# Editing a helical minibinder against a lamin tail domain protein

The starting design was a 78-residue minibinder with three helices, resting mostly on the loops of a lamin tail domain-containing protein from Halobacteriales. Every structure and binding effect here is a model prediction, and experiments might show something different.

Target: MTNDQERVHPTTLVLDEIHENPADRDAHHLNEEFVAFENDGPLPLAIGGWTVADESGAEYRFPKGTSLEAGERLVLRSGSGTDTDSTLYWSASEPVWANPGDTVVVRDAEGRVRIRESYNE

Starting binder: EEEVAKKIMKAAEEFIKRNPDVDPYDLLEEFVEQLENFIENGVKNPKVRKEYEKVLKKLKKMMEEIEEEEEKEEEEEQ

Predicted starting complex, target first:
Amino acid sequence: MTNDQERVHPTTLVLDEIHENPADRDAHHLNEEFVAFENDGPLPLAIGGWTVADESGAEYRFPKGTSLEAGERLVLRSGSGTDTDSTLYWSASEPVWANPGDTVVVRDAEGRVRIRESYNE
Amino acid sequence: EEEVAKKIMKAAEEFIKRNPDVDPYDLLEEFVEQLENFIENGVKNPKVRKEYEKVLKKLKKMMEEIEEEEEKEEEEEQ
């Protein structure tokens, strides 16, 4: 019973914004749902293979080679699209981020928890 | 020409100051881990790699100085 929860390891990746969207669930409205990250540190940060998950276990894995320069912002939209340097697409078929509340968990490529942040309405 | 390593070190010191609730030693360890991984797996340009290696050396020296200062304070309080 003691500490089954994993320690959150320090990182310069911060969750800058979460925007959940309870729209009609078509692909057009899924892209209004997003999370935004920023590298708030002084060094470039390689995040290839890192994962973003909600409490229910839906999981997104950053492509190999993904990195953020110091101060760079990256948006992960829930729907479909063509990845750019600043916007990635989860390609989910339904909303990821629950409106009553959810927990954003980011793990590095070795599985260590780097972000665990909860929100509620 | 540019003193890239010096600029990065100044930014690292500023970041530590902005985050007073985090032990500076722990932040330095994370910076070292990030940089070692990037040097090993991500940097192709040898000039950029050299600058990052300078930063790595300076970060490790800062960690050593913290360790020495803490050891010294323990001895003096005795």

Binder helix 1 lay along the target's D40–L43 stretch, where F15 made broad contact and R18 paired with target D40. From helix 2, F31 touched target T12, P42 and L43, Q34 met target L45, and E30 and E33 formed salt bridges with target arginines. Binder F38 and, from helix 3, Y52 leaned on target P44.

Each mutant was compared with its parent, the best design up to that point.

## I8Q + F31Y

Relative to the parent, I8Q + F31Y made a far poorer predicted binder. I8 had touched target L43, and F31 had sat against target T12, P42 and L43, but the mutant could not be placed reliably. Both edits brought polar groups to a largely nonpolar patch, which may explain the loss.

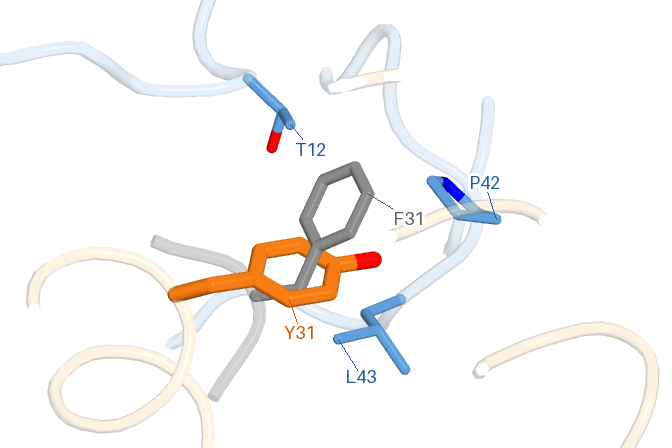
F31Y beside target T12, P42 and L43, with the old side chain gray, the new one orange and target residues blue. Dashes in these pictures mark polar contacts in a single prediction; the description keeps to bonds found in a majority of the models.

## E30W + Q34N

E30W + Q34N is worth a look because it left predicted binding about the same. W30 traded a salt bridge with target R114 for contact with target P10–T12, L45 and R114. N34 kept target L45 and hydrogen-bonded to the backbone of target P44 and A46. Helix 1 lost some contact, so gains and losses may have cancelled. The parent stayed.

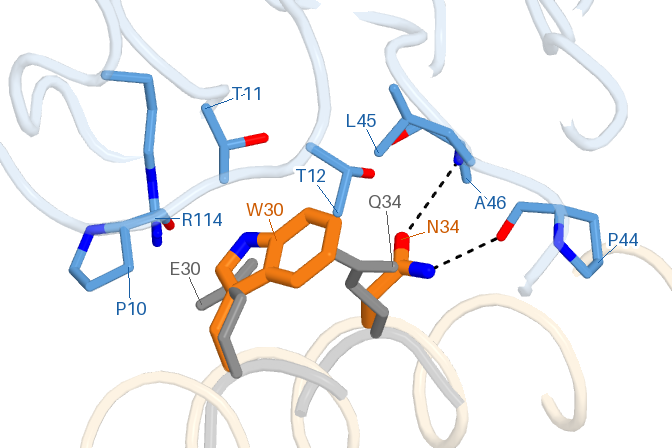
E30W and Q34N near target P10–T12, P44–A46 and R114.

## F31Y + Q34K

Within the binder, F31Y + Q34K sharply decreased predicted affinity. No dependable pose emerged to replace the helix 2 contacts with target T12, P42, L43 and L45. Burying either a hydroxyl or a charge there could be costly.

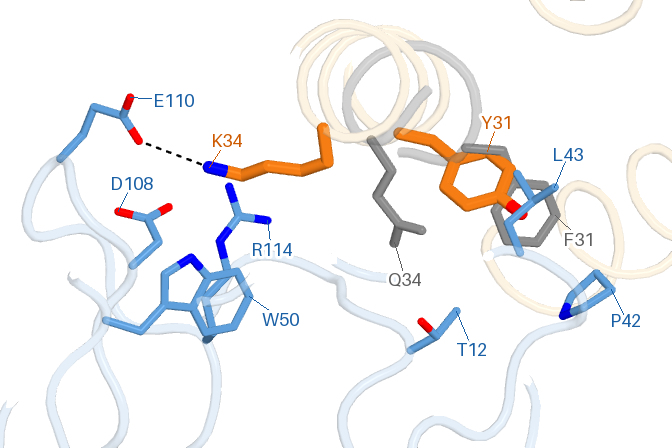
F31Y and Q34K with target T12, P42, L43 and R114.

## A11E + F15Y

Compared with the parent, A11E + F15Y gave a better predicted binder and was carried forward. In helix 1, E11 only grazed target P42, which alanine had touched. Y15 kept phenylalanine's contacts with target T12 and D40–P42 and added a hydrogen bond to D40, while binder Q34 gained one to target T12. The tyrosine hydroxyl is a plausible source of the gain, though it was not tested alone.

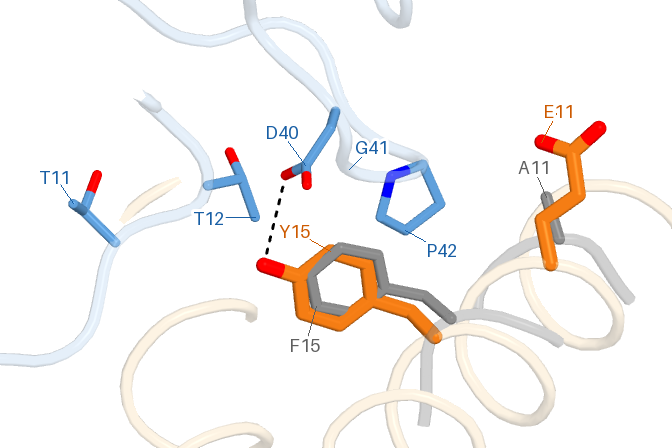
F15Y and A11E beside target T12 and D40–P42.

## D26N + F31H + L35V

D26N + F31H + L35V deserves a look because it severely impaired predicted binding. In the parent's helix 2, D26 had skimmed target P10, F31 had covered target P42 and L43, and L35 had met L43. The mutant had no trustworthy pose. A polar histidine and a shorter valine may have covered this nonpolar surface poorly.

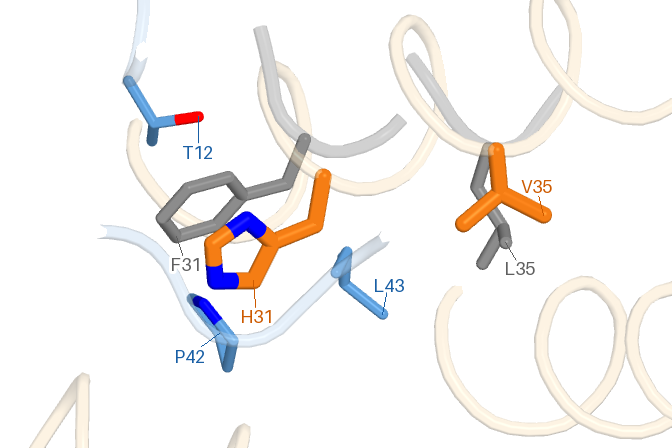
F31H and L35V with target T12, P42 and L43.

## V22A + Q34K

The V22A + Q34K change greatly lowered the binder's predicted affinity. V22, in a binder loop, had touched target P10, while Q34 had bonded to target T12 and rested on L45. As with the earlier Q34K mutant, the placement was uncertain. That casts suspicion on lysine, although the smaller alanine may also have hurt.

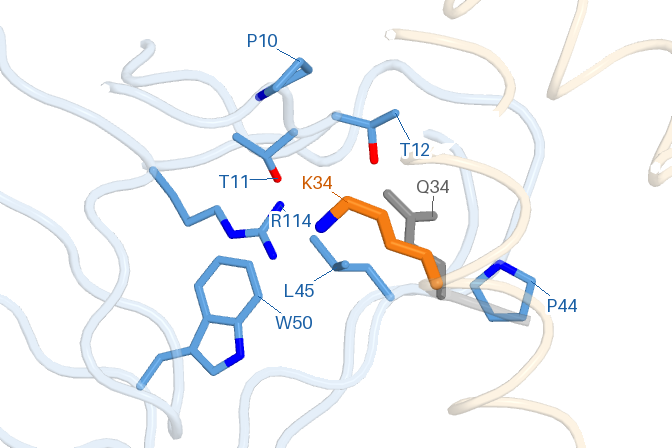
Q34K near target T12, P44 and L45, with the mutant laid onto the parent's pose.

## G42I + E77A

Relative to the parent, G42I + E77A made a better predicted binder, and both edits were kept. Glycine in helix 2 had made no lasting contact, whereas I42 reached target A46, G65 and S67. Position 77 stayed clear of the target either way. The added nonpolar contact probably outweighed the loss of binder Q34's hydrogen bond to target T12.

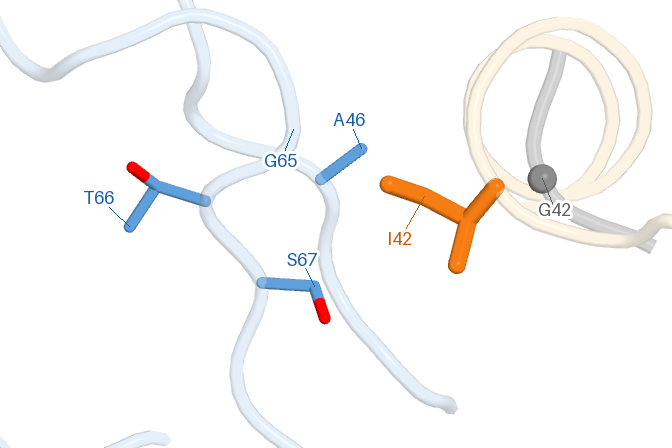
G42I beside target A46 and G65–S67.

## I8D + E33K + L35Y

I8D + E33K + L35Y merits attention because it badly weakened predicted binding. D8 still met target L43, putting a charge against a hydrocarbon side chain. K33 escaped the like charge of target E110 but lost the salt bridge to target R112. The bulkier Y35 touched target P44 as well as L43, while binder Y15 and R18 each lost a contact with target D40. Any of these could have contributed.

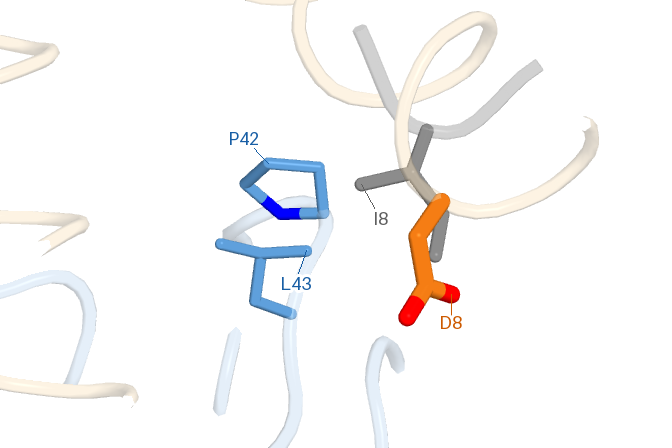
I8D near target P42 and L43.

## E11K + E70Y

Within the binder, E11K + E70Y barely altered predicted affinity, and neither edit was kept. K11 sat more fully against target P42 than glutamate had, but binder V22 lost target P10. Position 70 remained off the interface. The charge at position 11 seemed to matter little.

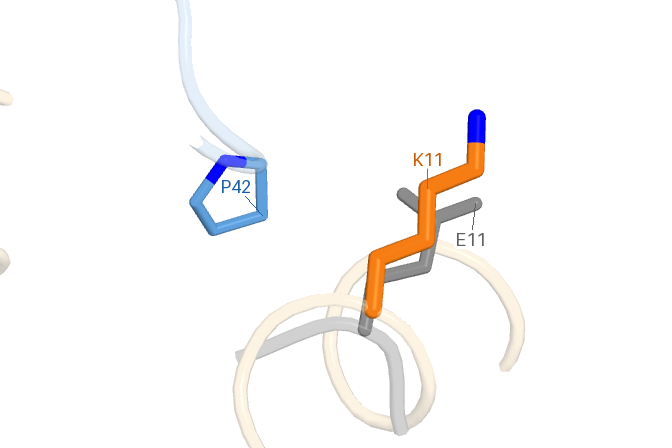
E11K beside target P42.

## I8L + E11L + Y52I

Next to the parent, I8L + E11L + Y52I was a much poorer predicted binder. L8 kept target L43 and L11 settled against target P42, but I52 lost tyrosine's contact with target P44. The binder shifted, bringing helix 2 glutamates onto target P10 and T11 while Y15 lost target T12 and D40. Removing the ring at position 52 may have taken away a brace.

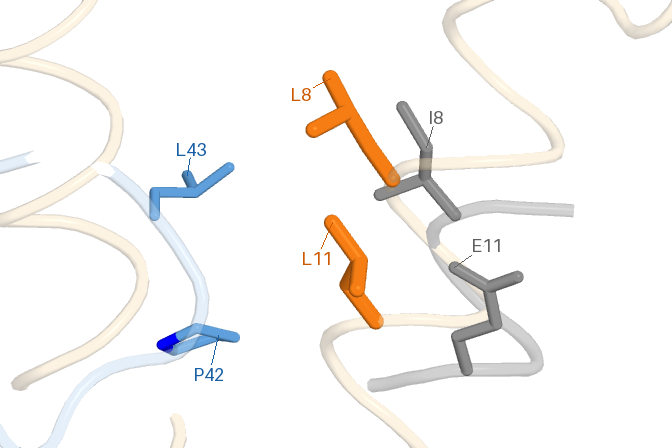
I8L and E11L near target P42 and L43, with the old binder laid onto the new pose.

## A12V + L27W + K47R

A12V + L27W + K47R is worth a look because it improved predicted binding, and it became the parent. V12 turned a glancing contact with target P42 into a firm one. In helix 2, W27 covered target P10 and T11, where leucine had only brushed P10. R47, like lysine, stayed off the target.

Binder F31 regained target T12, although I8 lost target L43 and R18 lost its bond to the backbone of target D40. Larger nonpolar side chains probably filled gaps beside the target's prolines.

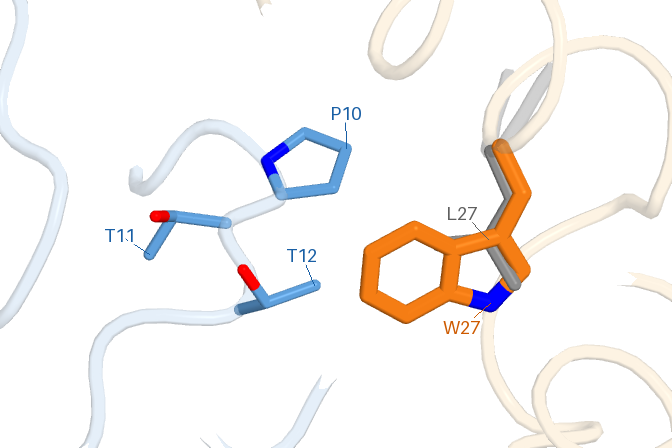
L27W beside target P10, T11 and T12.

## E11A + V55L

The E11A + V55L change left the binder's predicted affinity about level, so the parent stood. A11 grazed target P42 just as glutamate had, and L55 in helix 3 lost valine's faint contact with target L43. Both positions appeared peripheral.

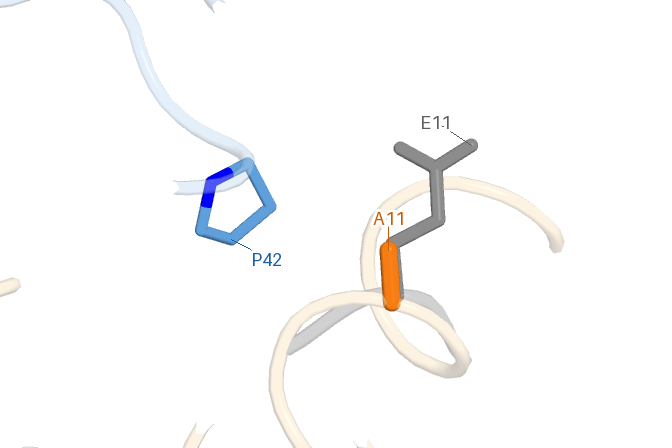
E11A near target P42.

## Y15A + F31Y

Relative to the parent, Y15A + F31Y made a poorer predicted binder. A15 kept only target P42, giving up T12, G41 and the hydrogen-bonded D40. Y31 held target P42 and L43 but lost T12, and binder V22 lost target P10. Tyrosine could evidently fit at position 31 in this design, and the missing ring at 15 may account for much of the decline.

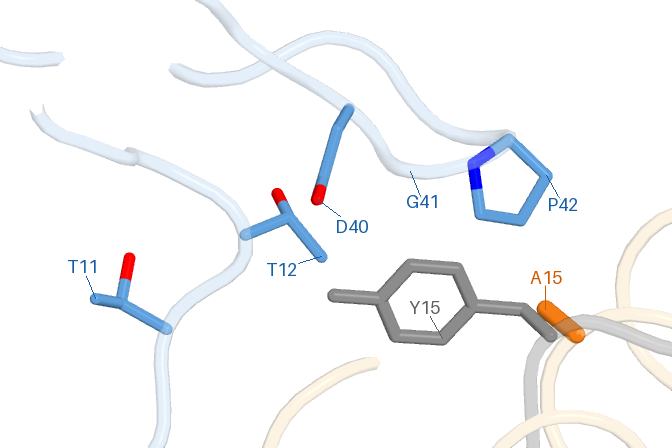
Y15A with target T12 and D40–P42.

## V22L + Q34L

V22L + Q34L deserves a look because it strongly impaired predicted binding. L22 touched target P10 as valine had. L34 kept target L45 but could not replace the hydrogen bonds that Q34 had by then formed with the backbone of target L43 and P44. Leaving those backbone groups without a partner is a likely cost.

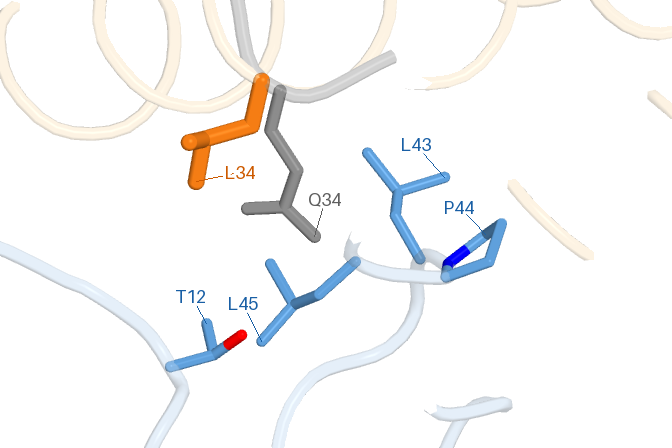
Q34L beside target T12 and L43–L45.

## E30P + Y52E

Within the binder, E30P + Y52E steeply decreased predicted affinity. E30 had touched target P10 and paired with R114, and Y52 had rested on target P44. The mutant found no convincing pose. Proline may have distorted helix 2, while glutamate is a poor substitute for an aromatic ring against a target proline.

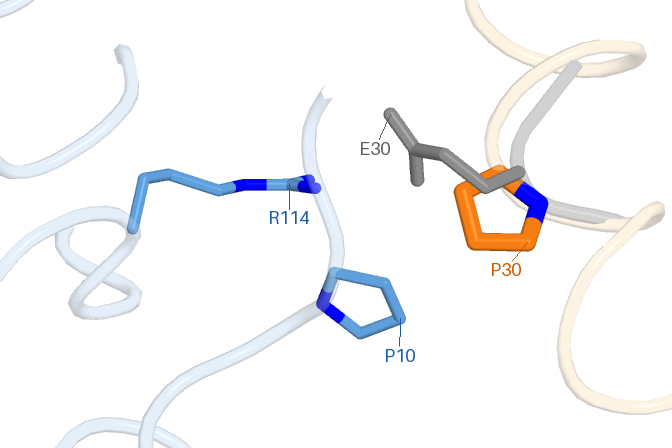
E30P near target P10 and R114, with the mutant laid onto the parent's pose.

## V12L + Y15K + Q34I

Compared with the parent, V12L + Y15K + Q34I gave a poorer predicted binder. L12 lost target P42, and K15 exchanged tyrosine's broad contact for a salt bridge with target D40. I34 touched target L43 but made no backbone hydrogen bonds. The pose moved, drawing binder K7 and I8 onto the target while F31, F38 and I42 lost contacts. The salt bridge apparently could not make up for all this.

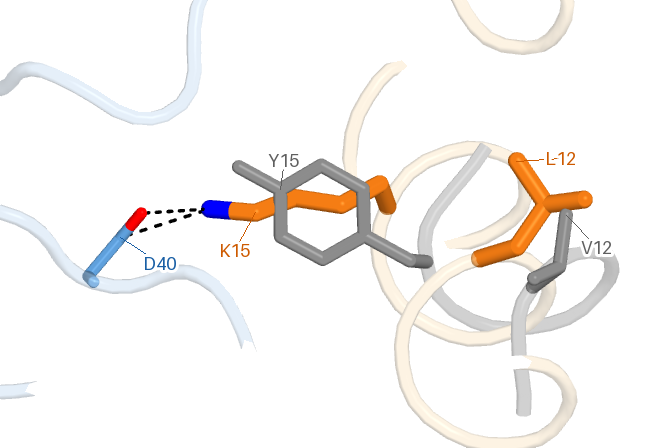
Y15K and V12L with target D40, the old binder laid onto the new pose.

## The final design

The best design carried A11E + A12V + F15Y + L27W + G42I + K47R + E77A. It was predicted to bind far better than the start, with a confidently modelled interface.

Final binder: EEEVAKKIMKEVEEYIKRNPDVDPYDWLEEFVEQLENFIENIVKNPRVRKEYEKVLKKLKKMMEEIEEEEEKEEEEAQ

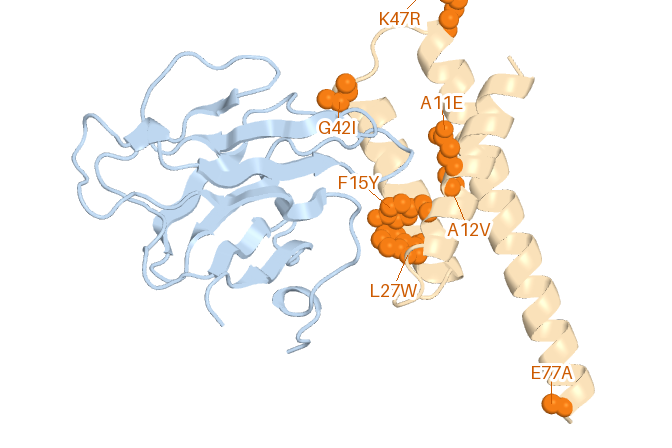
The final complex, with the target pale blue, the binder pale orange and side chains that differ from the start as orange spheres.

## What this target wants

The predictions favored nonpolar cover over the target's loops, especially its prolines. Binder V12 and F31 met target P42; V22 and W27 met P10; and L35, F38 and Y52 met P44. Binder I42 extended the interface to target A46, G65 and S67.

They also favored a few well-placed polar groups. Binder position 15 did best with tyrosine, whose ring covered the loop while it bonded to target D40. Position 34 suited a neutral amide, glutamine or perhaps asparagine, able to bond to the target backbone. Binder E30 and E33 paired with target R114 and R112, although a mutant with tryptophan at 30 held level. Position 11 tolerated alanine or either charge.

Mutants scored poorly in the predictions when they carried tyrosine or histidine at 31, lysine or a purely nonpolar side chain at 34, no ring at 15 or 52, or proline at 30. These are the choices to avoid, bearing in mind that each came with other edits, so its own share remains an inference.